Designing a minibinder against a VRR-NUC domain-containing protein

The target is a VRR-NUC domain-containing protein, or possibly one domain of it. Its binding site is mostly helical and mixes hydrophobic side chains with polar and charged ones.

Target sequence: MTPLAPRCTHKKSNTAGQGSESQEQQALFAWWALAGPKLCPDRPAPVMYAIPNGGRRDAITGARLKAEGVLAGVPDIFLAVPAHGYAGLYIELKRRNGGRVSPAQKLVMQRLRSHGYACTVCHGCEAAINAIQSYLLWGEVFDGD

Starting binder sequence: DFEAMIRRLLASLLERFAERQPSLSGERSEEADRLRREARRAIGSDEPLDAAGYFRAIRDLLQ

Structure prediction before any mutation:
Amino acid sequence: MTPLAPRCTHKKSNTAGQGSESQEQQALFAWWALAGPKLCPDRPAPVMYAIPNGGRRDAITGARLKAEGVLAGVPDIFLAVPAHGYAGLYIELKRRNGGRVSPAQKLVMQRLRSHGYACTVCHGCEAAINAIQSYLLWGEVFDGD
Amino acid sequence: DFEAMIRRLLASLLERFAERQPSLSGERSEEADRLRREARRAIGSDEPLDAAGYFRAIRDLLQ
């Protein structure tokens, strides 16, 4: 017997598809679900999560989003695992062939680093996985600017 | 393909580990050689790859 899921939503799976960047982020979190917890044997239930930044369609409601605490330039992803003296790793994920760090992103990342967070820019899912592994193993943080 | 990605990622990790091997003691350096050979055989095999296990083995050698 297959209880088909309630039909409360359809389609939503494609609204995050902005070309290859969304696909790279989906692949990264698919990897994390399978492998990530195994990389942190001394820390049960390690957490990594996406930080929504308001989306393009919602830009017309920018004043409301700012009032709700959305900060322009915040990286897309936070790995909530302290390592090597850092309190955690922020990841700005770009598509494999392109994407640039905006002035707002540079400013926010500089502030985060000054408070003991690691920050990295990664072009594609594989670069992000390599960065997570290097962070966990060696405390190395790549600036993929 | 997800499995192909995992194999590429382990190969990349082994390269980065090899770059850091000169900082290991002789005994740990020999164990690192064995670990890398074993991992490369596993990458080329049809058997399920325990990439997280190789990550943890590298971590243990660095401690």

The 63-residue binder begins with its first helix against target W31, L34 and the stretch from E126 to E140, and its third helix against the region around target K38, L39 and L137. All structures and changes in binding described here are computed, and none is measured. Each candidate is made from the best design so far, called the parent, and compared with it.

Q: Binder L13, in the first helix, rests against target Q133 and W138, while binder A52, in the third, touches target K38. What follows from L13→Q with A52→Y?

A: The result is a predicted gain, and this candidate becomes the parent. The pose shifts, and Q13 hydrogen-bonds to target S134 and W138. Y52 lies against target A35, K38 and L39 and hydrogen-bonds to W31 and Q133. Pairing polar groups and filling space may both help, but neither substitution can take the credit alone.

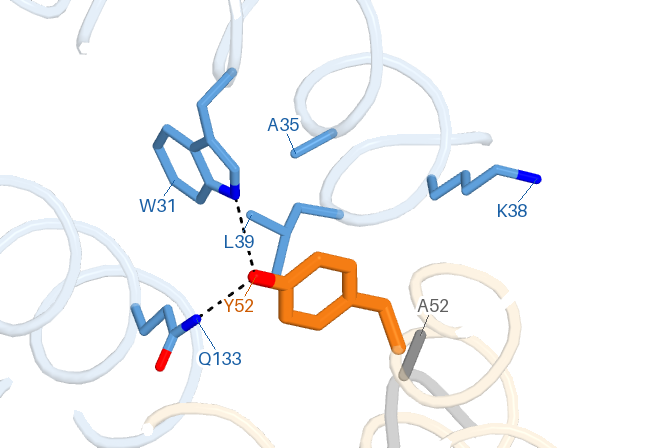
A52→Y is shown with target W31, A35, K38, L39 and Q133, with the old side chain gray, the new one orange and target residues blue. Here and below, any dashes link polar atoms that lie close in one sampled model; the description keeps to bonds found in a majority of the models.

Q: Binder P48, in the third helix, touches target L4, and binder Y52 bonds to target W31 and Q133. How does P48→R with Y52→F fare?

A: Predicted affinity is much lower. R48 finds no lasting partner, and F52 stays against target L39 and Q133 without hydrogen bonds. Losing either the hydroxyl or the proline contact could be responsible.

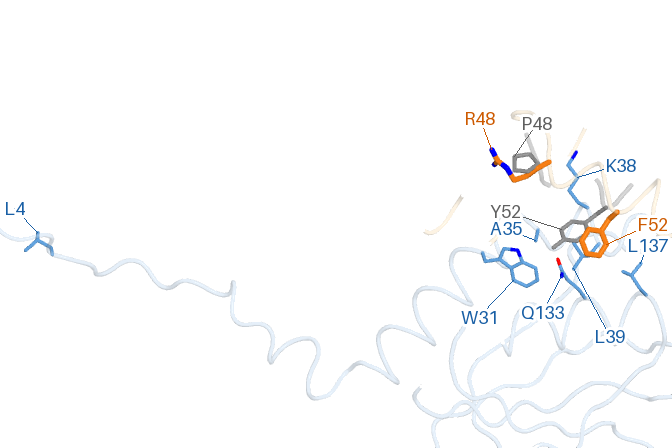
P48→R and Y52→F appear with target L4, W31, K38, L39 and Q133.

Q: Binder L9, in the first helix, meets target E126, I129 and N130. What does L9→F do?

A: It is predicted to impair binding severely. F9 retains only target E126, suggesting that the rigid ring fits poorly where leucine sits.

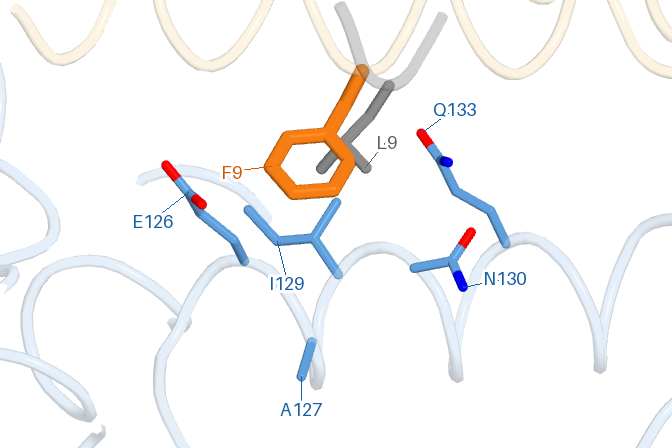
L9→F is drawn beside target E126, I129 and N130.

Q: Binder Y52 reaches across target W31, A35, K38, L39 and Q133. What happens with Y52→G?

A: There is a large predicted loss, and the binder can no longer be placed reliably. Glycine removes the side chain and may also loosen the helix.

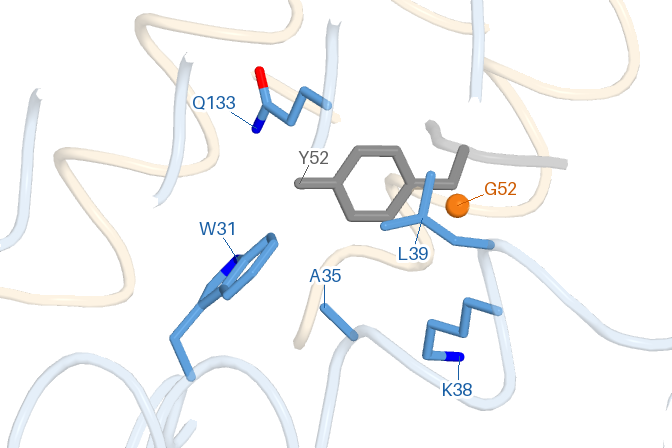
Y52→G is overlaid on the parent's pose, among target W31, A35, K38, L39 and Q133.

Q: And what if that same tyrosine, with the same partners, undergoes Y52→A?

A: This too is predicted to be very damaging, and no dependable pose emerges. Alanine suits helices, so the missing tyrosine side chain is the likelier cause. Since Q13 is still present, it evidently cannot sustain the modelled interface by itself.

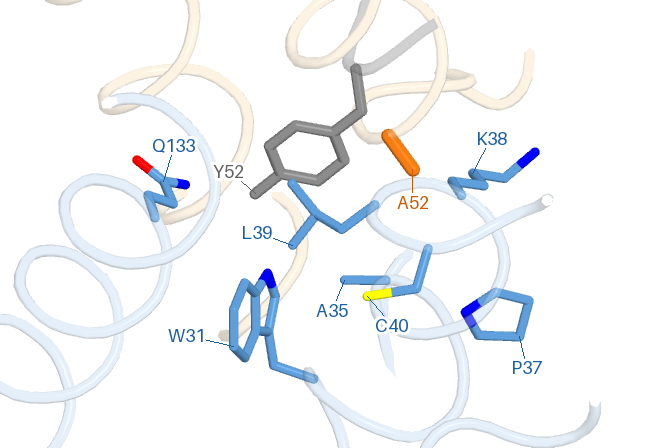
Y52→A is laid onto the parent's pose near target W31, K38, L39 and Q133.

Q: Binder L9 contacts target E126, I129 and N130. Further along the helix, R16 leans on target W138 and forms a salt bridge with E140. What comes of L9→F with R16→K?

A: Predicted affinity is far lower. F9 touches target E126 and I129, while K16 gives up arginine's partners for a hydrogen bond to target N130. L9→F alone already carries a large predicted cost, so lysine's share is unclear.

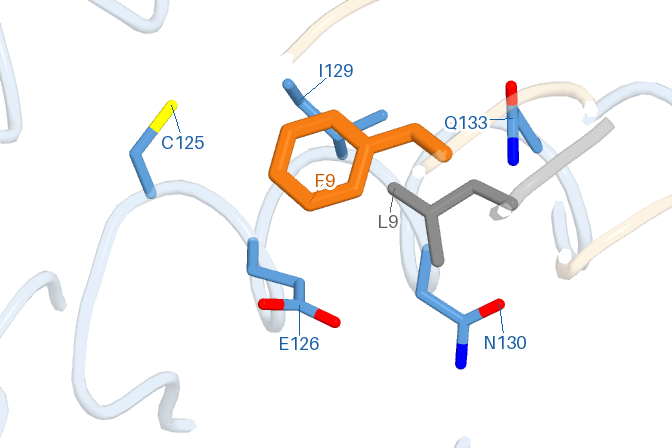
L9→F appears with target C125, E126, I129, N130 and Q133.

Q: Binder E3, early in the first helix, touches target L4, and binder L9 meets target E126, I129 and N130. What about E3→Y with L9→V?

A: The pair is predicted to be tolerated, with little change, and the parent stays. Y3 grazes target L34, and V9 keeps target E126 and I129. Position 9 seems to accept a smaller aliphatic group, although the two substitutions could offset each other.

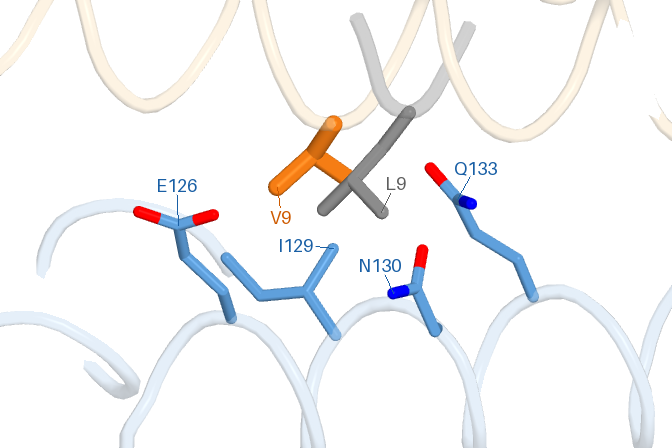
L9→V is shown against target E126, I129, N130 and Q133.

Q: Binder L49, in the third helix, nestles among target L4, L34, A35 and K38. What is the effect of L49→G?

A: It is predicted to impair binding. G49 only brushes target K38, probably leaving a hydrophobic patch uncovered.

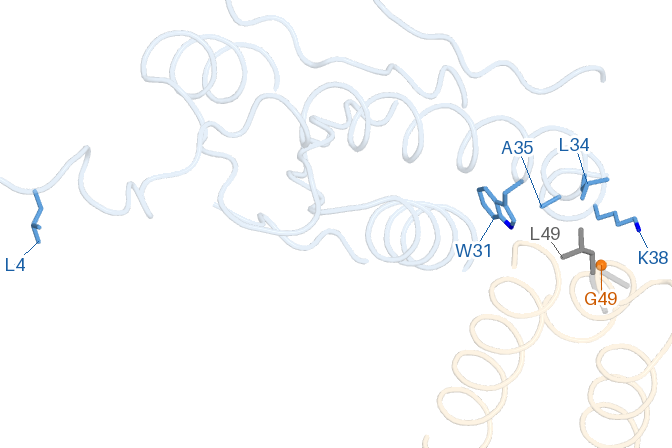
L49→G is drawn with target L4, W31, L34, A35 and K38.

Q: Binder E3 lies against target L4, and binder Y52 bonds to target W31 and Q133. Where does E3→F with Y52→F lead?

A: It leads to a large predicted loss. F3 makes no stable contact, and F52 keeps only target K38 and L39. The missing hydroxyl is again a suspect, though the change at position 3 may contribute.

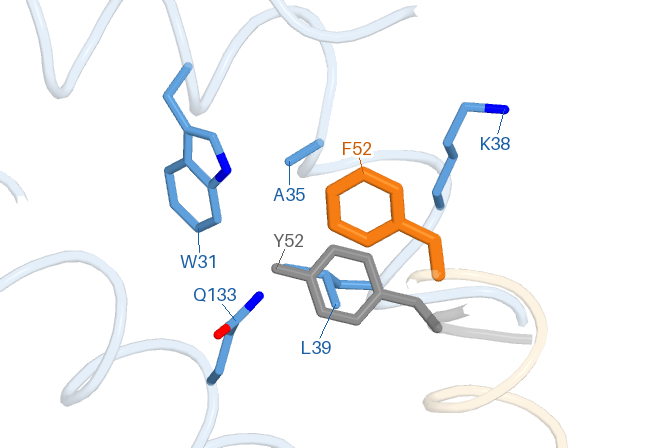
Y52→F appears among target W31, A35, K38, L39 and Q133.

Q: Binder F17, in the first helix, rests on target W138. How does F17→Y compare?

A: Predicted affinity is lower. Y17 still meets target W138, so the local contacts do not explain the difference.

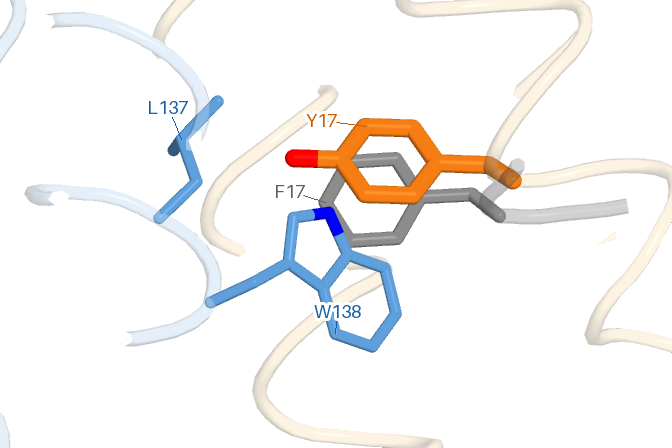
F17→Y is shown beside target L137 and W138.

Q: Binder E3 has target L4 as its partner. What does E3→R do by itself?

A: It is predicted to be damaging. R3 has no persistent contact with the target. Losing the L4 contact is unlikely to be the whole reason, since the candidate carrying Y3 loses it too, and the reversed charge may matter.

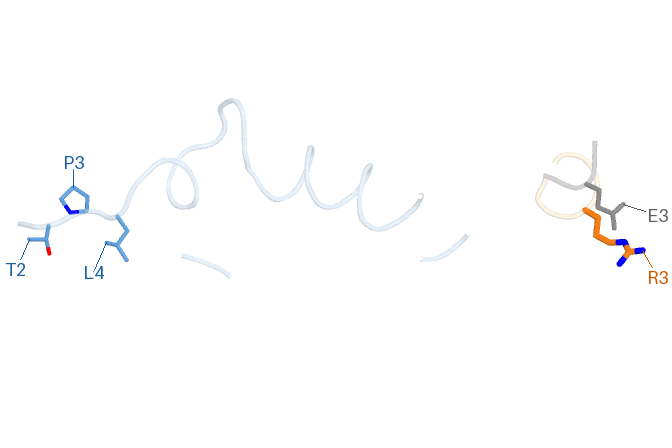
E3→R is drawn near target T2, P3 and L4.

Q: Binder E3 touches target L4, and binder D50, in the third helix, forms a salt bridge with target K38. What follows from E3→L with D50→V?

A: Together they are predicted to impair binding greatly. L3 settles on no target residue, and V50 scarcely reaches target K38. The broken charge pair is a plausible cause, but it is not tested separately.

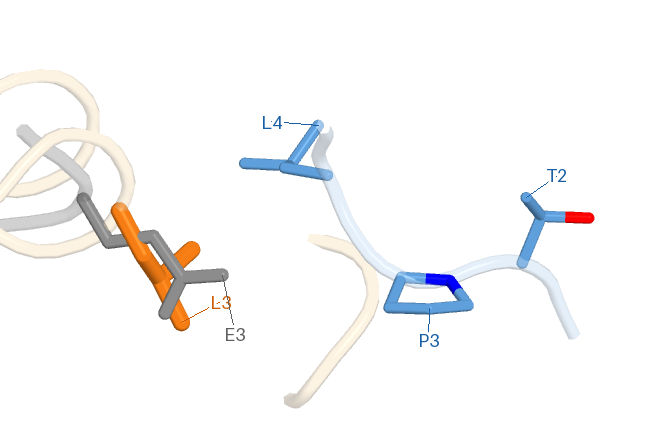
E3→L appears next to target T2, P3 and L4.

Q: In the binder's first helix, I6 contacts target L4 and W31, and Q13 hydrogen-bonds to target S134 and W138. How does I6→V with Q13→F turn out?

A: The predicted loss is large, and the binder's placement becomes uncertain. Phenylalanine cannot make glutamine's hydrogen bonds, and valine has less reach than isoleucine, so either could be at fault.

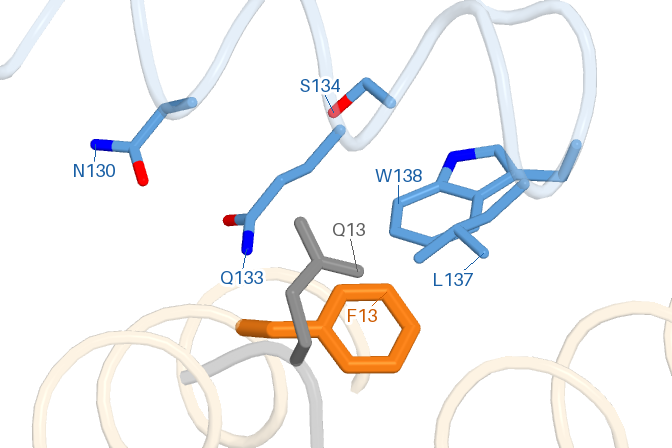
Q13→F is shown with target Q133, S134, L137 and W138.

Q: The ring of binder F17 lies against target W138. What happens with F17→Q?

A: Predicted affinity is much lower, with no trustworthy pose. Taken with F17→Y, this suggests that the position prefers a nonpolar ring: adding a hydroxyl costs something, and switching to an amide costs more.

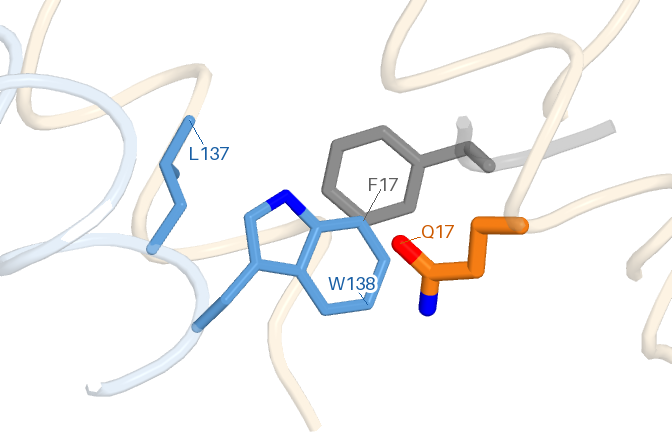
F17→Q is overlaid on the parent's pose beside target L137 and W138.

Q: Binder M5, in the first helix, touches target E126, and binder Y52 bonds to target W31 and Q133. What of M5→Y with Y52→F?

A: The combination is predicted to be highly damaging, and the complex has no reliable arrangement. Extra bulk at position 5 may compound the loss of the hydroxyl at 52, but the effects cannot be separated.

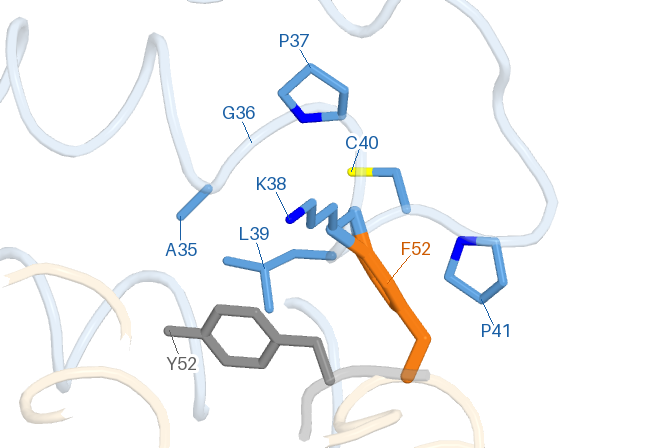
Y52→F is drawn with target A35, K38, L39 and P41.

Q: Binder I6 sits against target L4 and W31, and binder Y52 bonds to that same tryptophan and to Q133. What does I6→F with Y52→F bring?

A: It brings a large predicted loss. F6 contacts target W31 and L34, while F52 meets target K38, L39 and Q133 without hydrogen bonds. The recurring pattern points to the hydroxyl, although Y52→F has always come with another substitution.

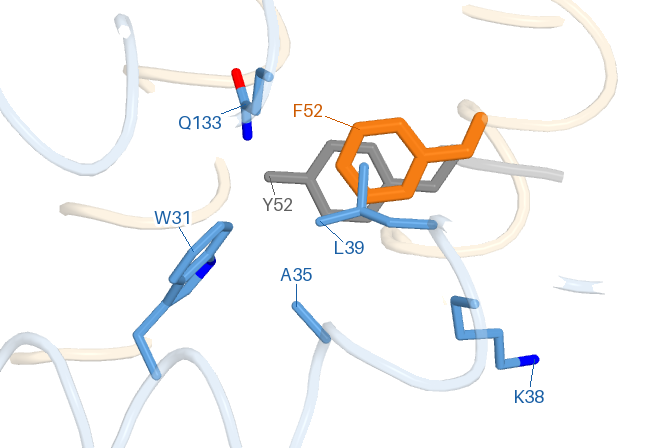
Y52→F is shown beside target W31, A35, K38, L39 and Q133.

Q: Binder R20, late in the first helix, leans on target W138. What is the effect of R20→E?

A: It is predicted to improve binding, and this candidate becomes the parent. E20 also rests against target W138, so the contacts offer no clear explanation. Glutamate might pair with binder R16 one turn away and steady the helix, but that is conjecture.

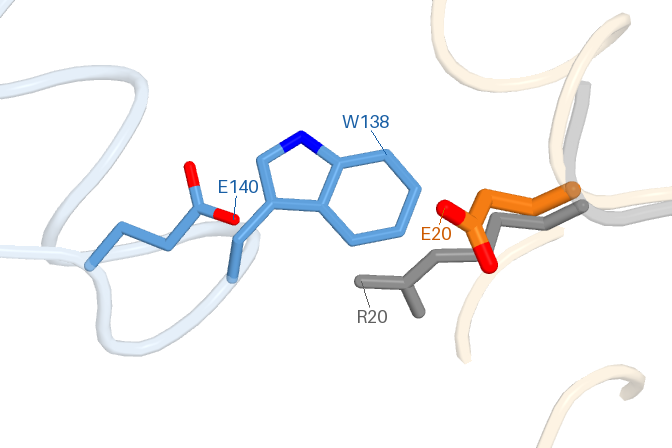
R20→E appears with target W138 and E140.

Q: In this parent, binder M5 lies against target E126 and I129. How does M5→Q fare?

A: Predicted affinity is far lower. Q5 only skims target R96 and E126 and leaves I129. Glutamine is close to methionine in length, but its polar end probably suits the isoleucine surface poorly.

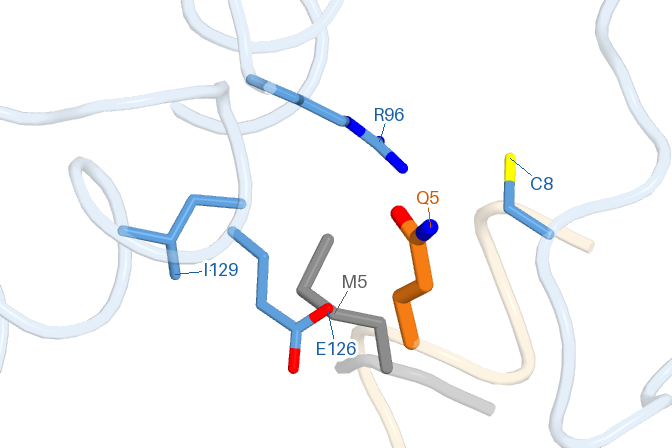
M5→Q is drawn among target C8, R96, E126 and I129.

Q: Binder R16 rests on target W138 and pairs with the charge of target E140. What comes of R16→Y?

A: It is predicted to impair binding sharply. Y16 keeps target W138 but loses the salt bridge, and the pose shifts, taking binder E3 and I6 off target L4. A neutral ring apparently cannot replace arginine's combination of reach and charge.

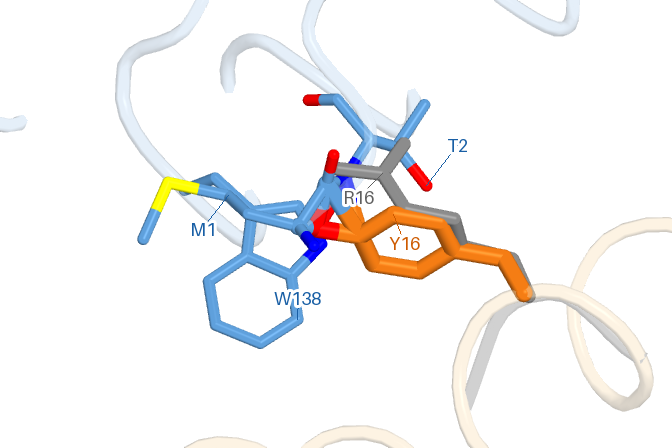
R16→Y is shown with target M1, T2 and W138, with the parent laid onto the candidate's pose.

The best design overall carries L13→Q, R20→E and A52→Y, and its predicted affinity is much higher than that of the starting binder.

Final binder sequence: DFEAMIRRLLASQLERFAEEQPSLSGERSEEADRLRREARRAIGSDEPLDAYGYFRAIRDLLQ

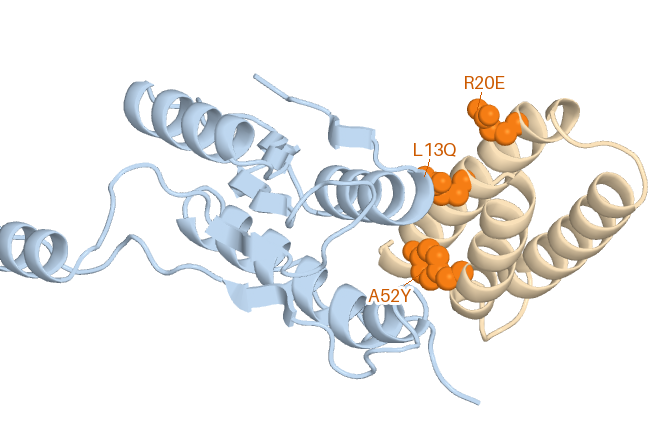
The whole final complex shows the target in pale blue and the binder in pale orange, with side chains that differ from the start as orange spheres.

In the binder's third helix, the predictions favor tyrosine at 52, where it covers target A35, K38 and L39 and hydrogen-bonds to Q133. They also favor leucine at 49 against target L4, L34 and A35. Binder D50 pairs with target K38, and binder F55, R56, R59 and L62 extend the interface over target L39, P41, L137 and W138, though none of these is tested alone.

In the first helix, they favor methionine at 5 and an aliphatic residue at 9 against target E126 and I129. Around target W138, they favor arginine at 16 reaching to target E140, phenylalanine at 17, and glutamate over arginine at 20. A hydrogen-bonding glutamine at 13 and isoleucine at 6 belong to the same interface, with support only from paired substitutions.

The predictions argue against shrinking binder positions 49 or 52, placing phenylalanine at 9, making 5 or 17 more polar, and putting arginine at 3 or tyrosine at 16. They probably disfavor removing the hydroxyl at 52 as well. Overall, they favor closely fitted nonpolar side chains on this target's hydrophobic patches, with polar partners for its Q133, W138 and E140.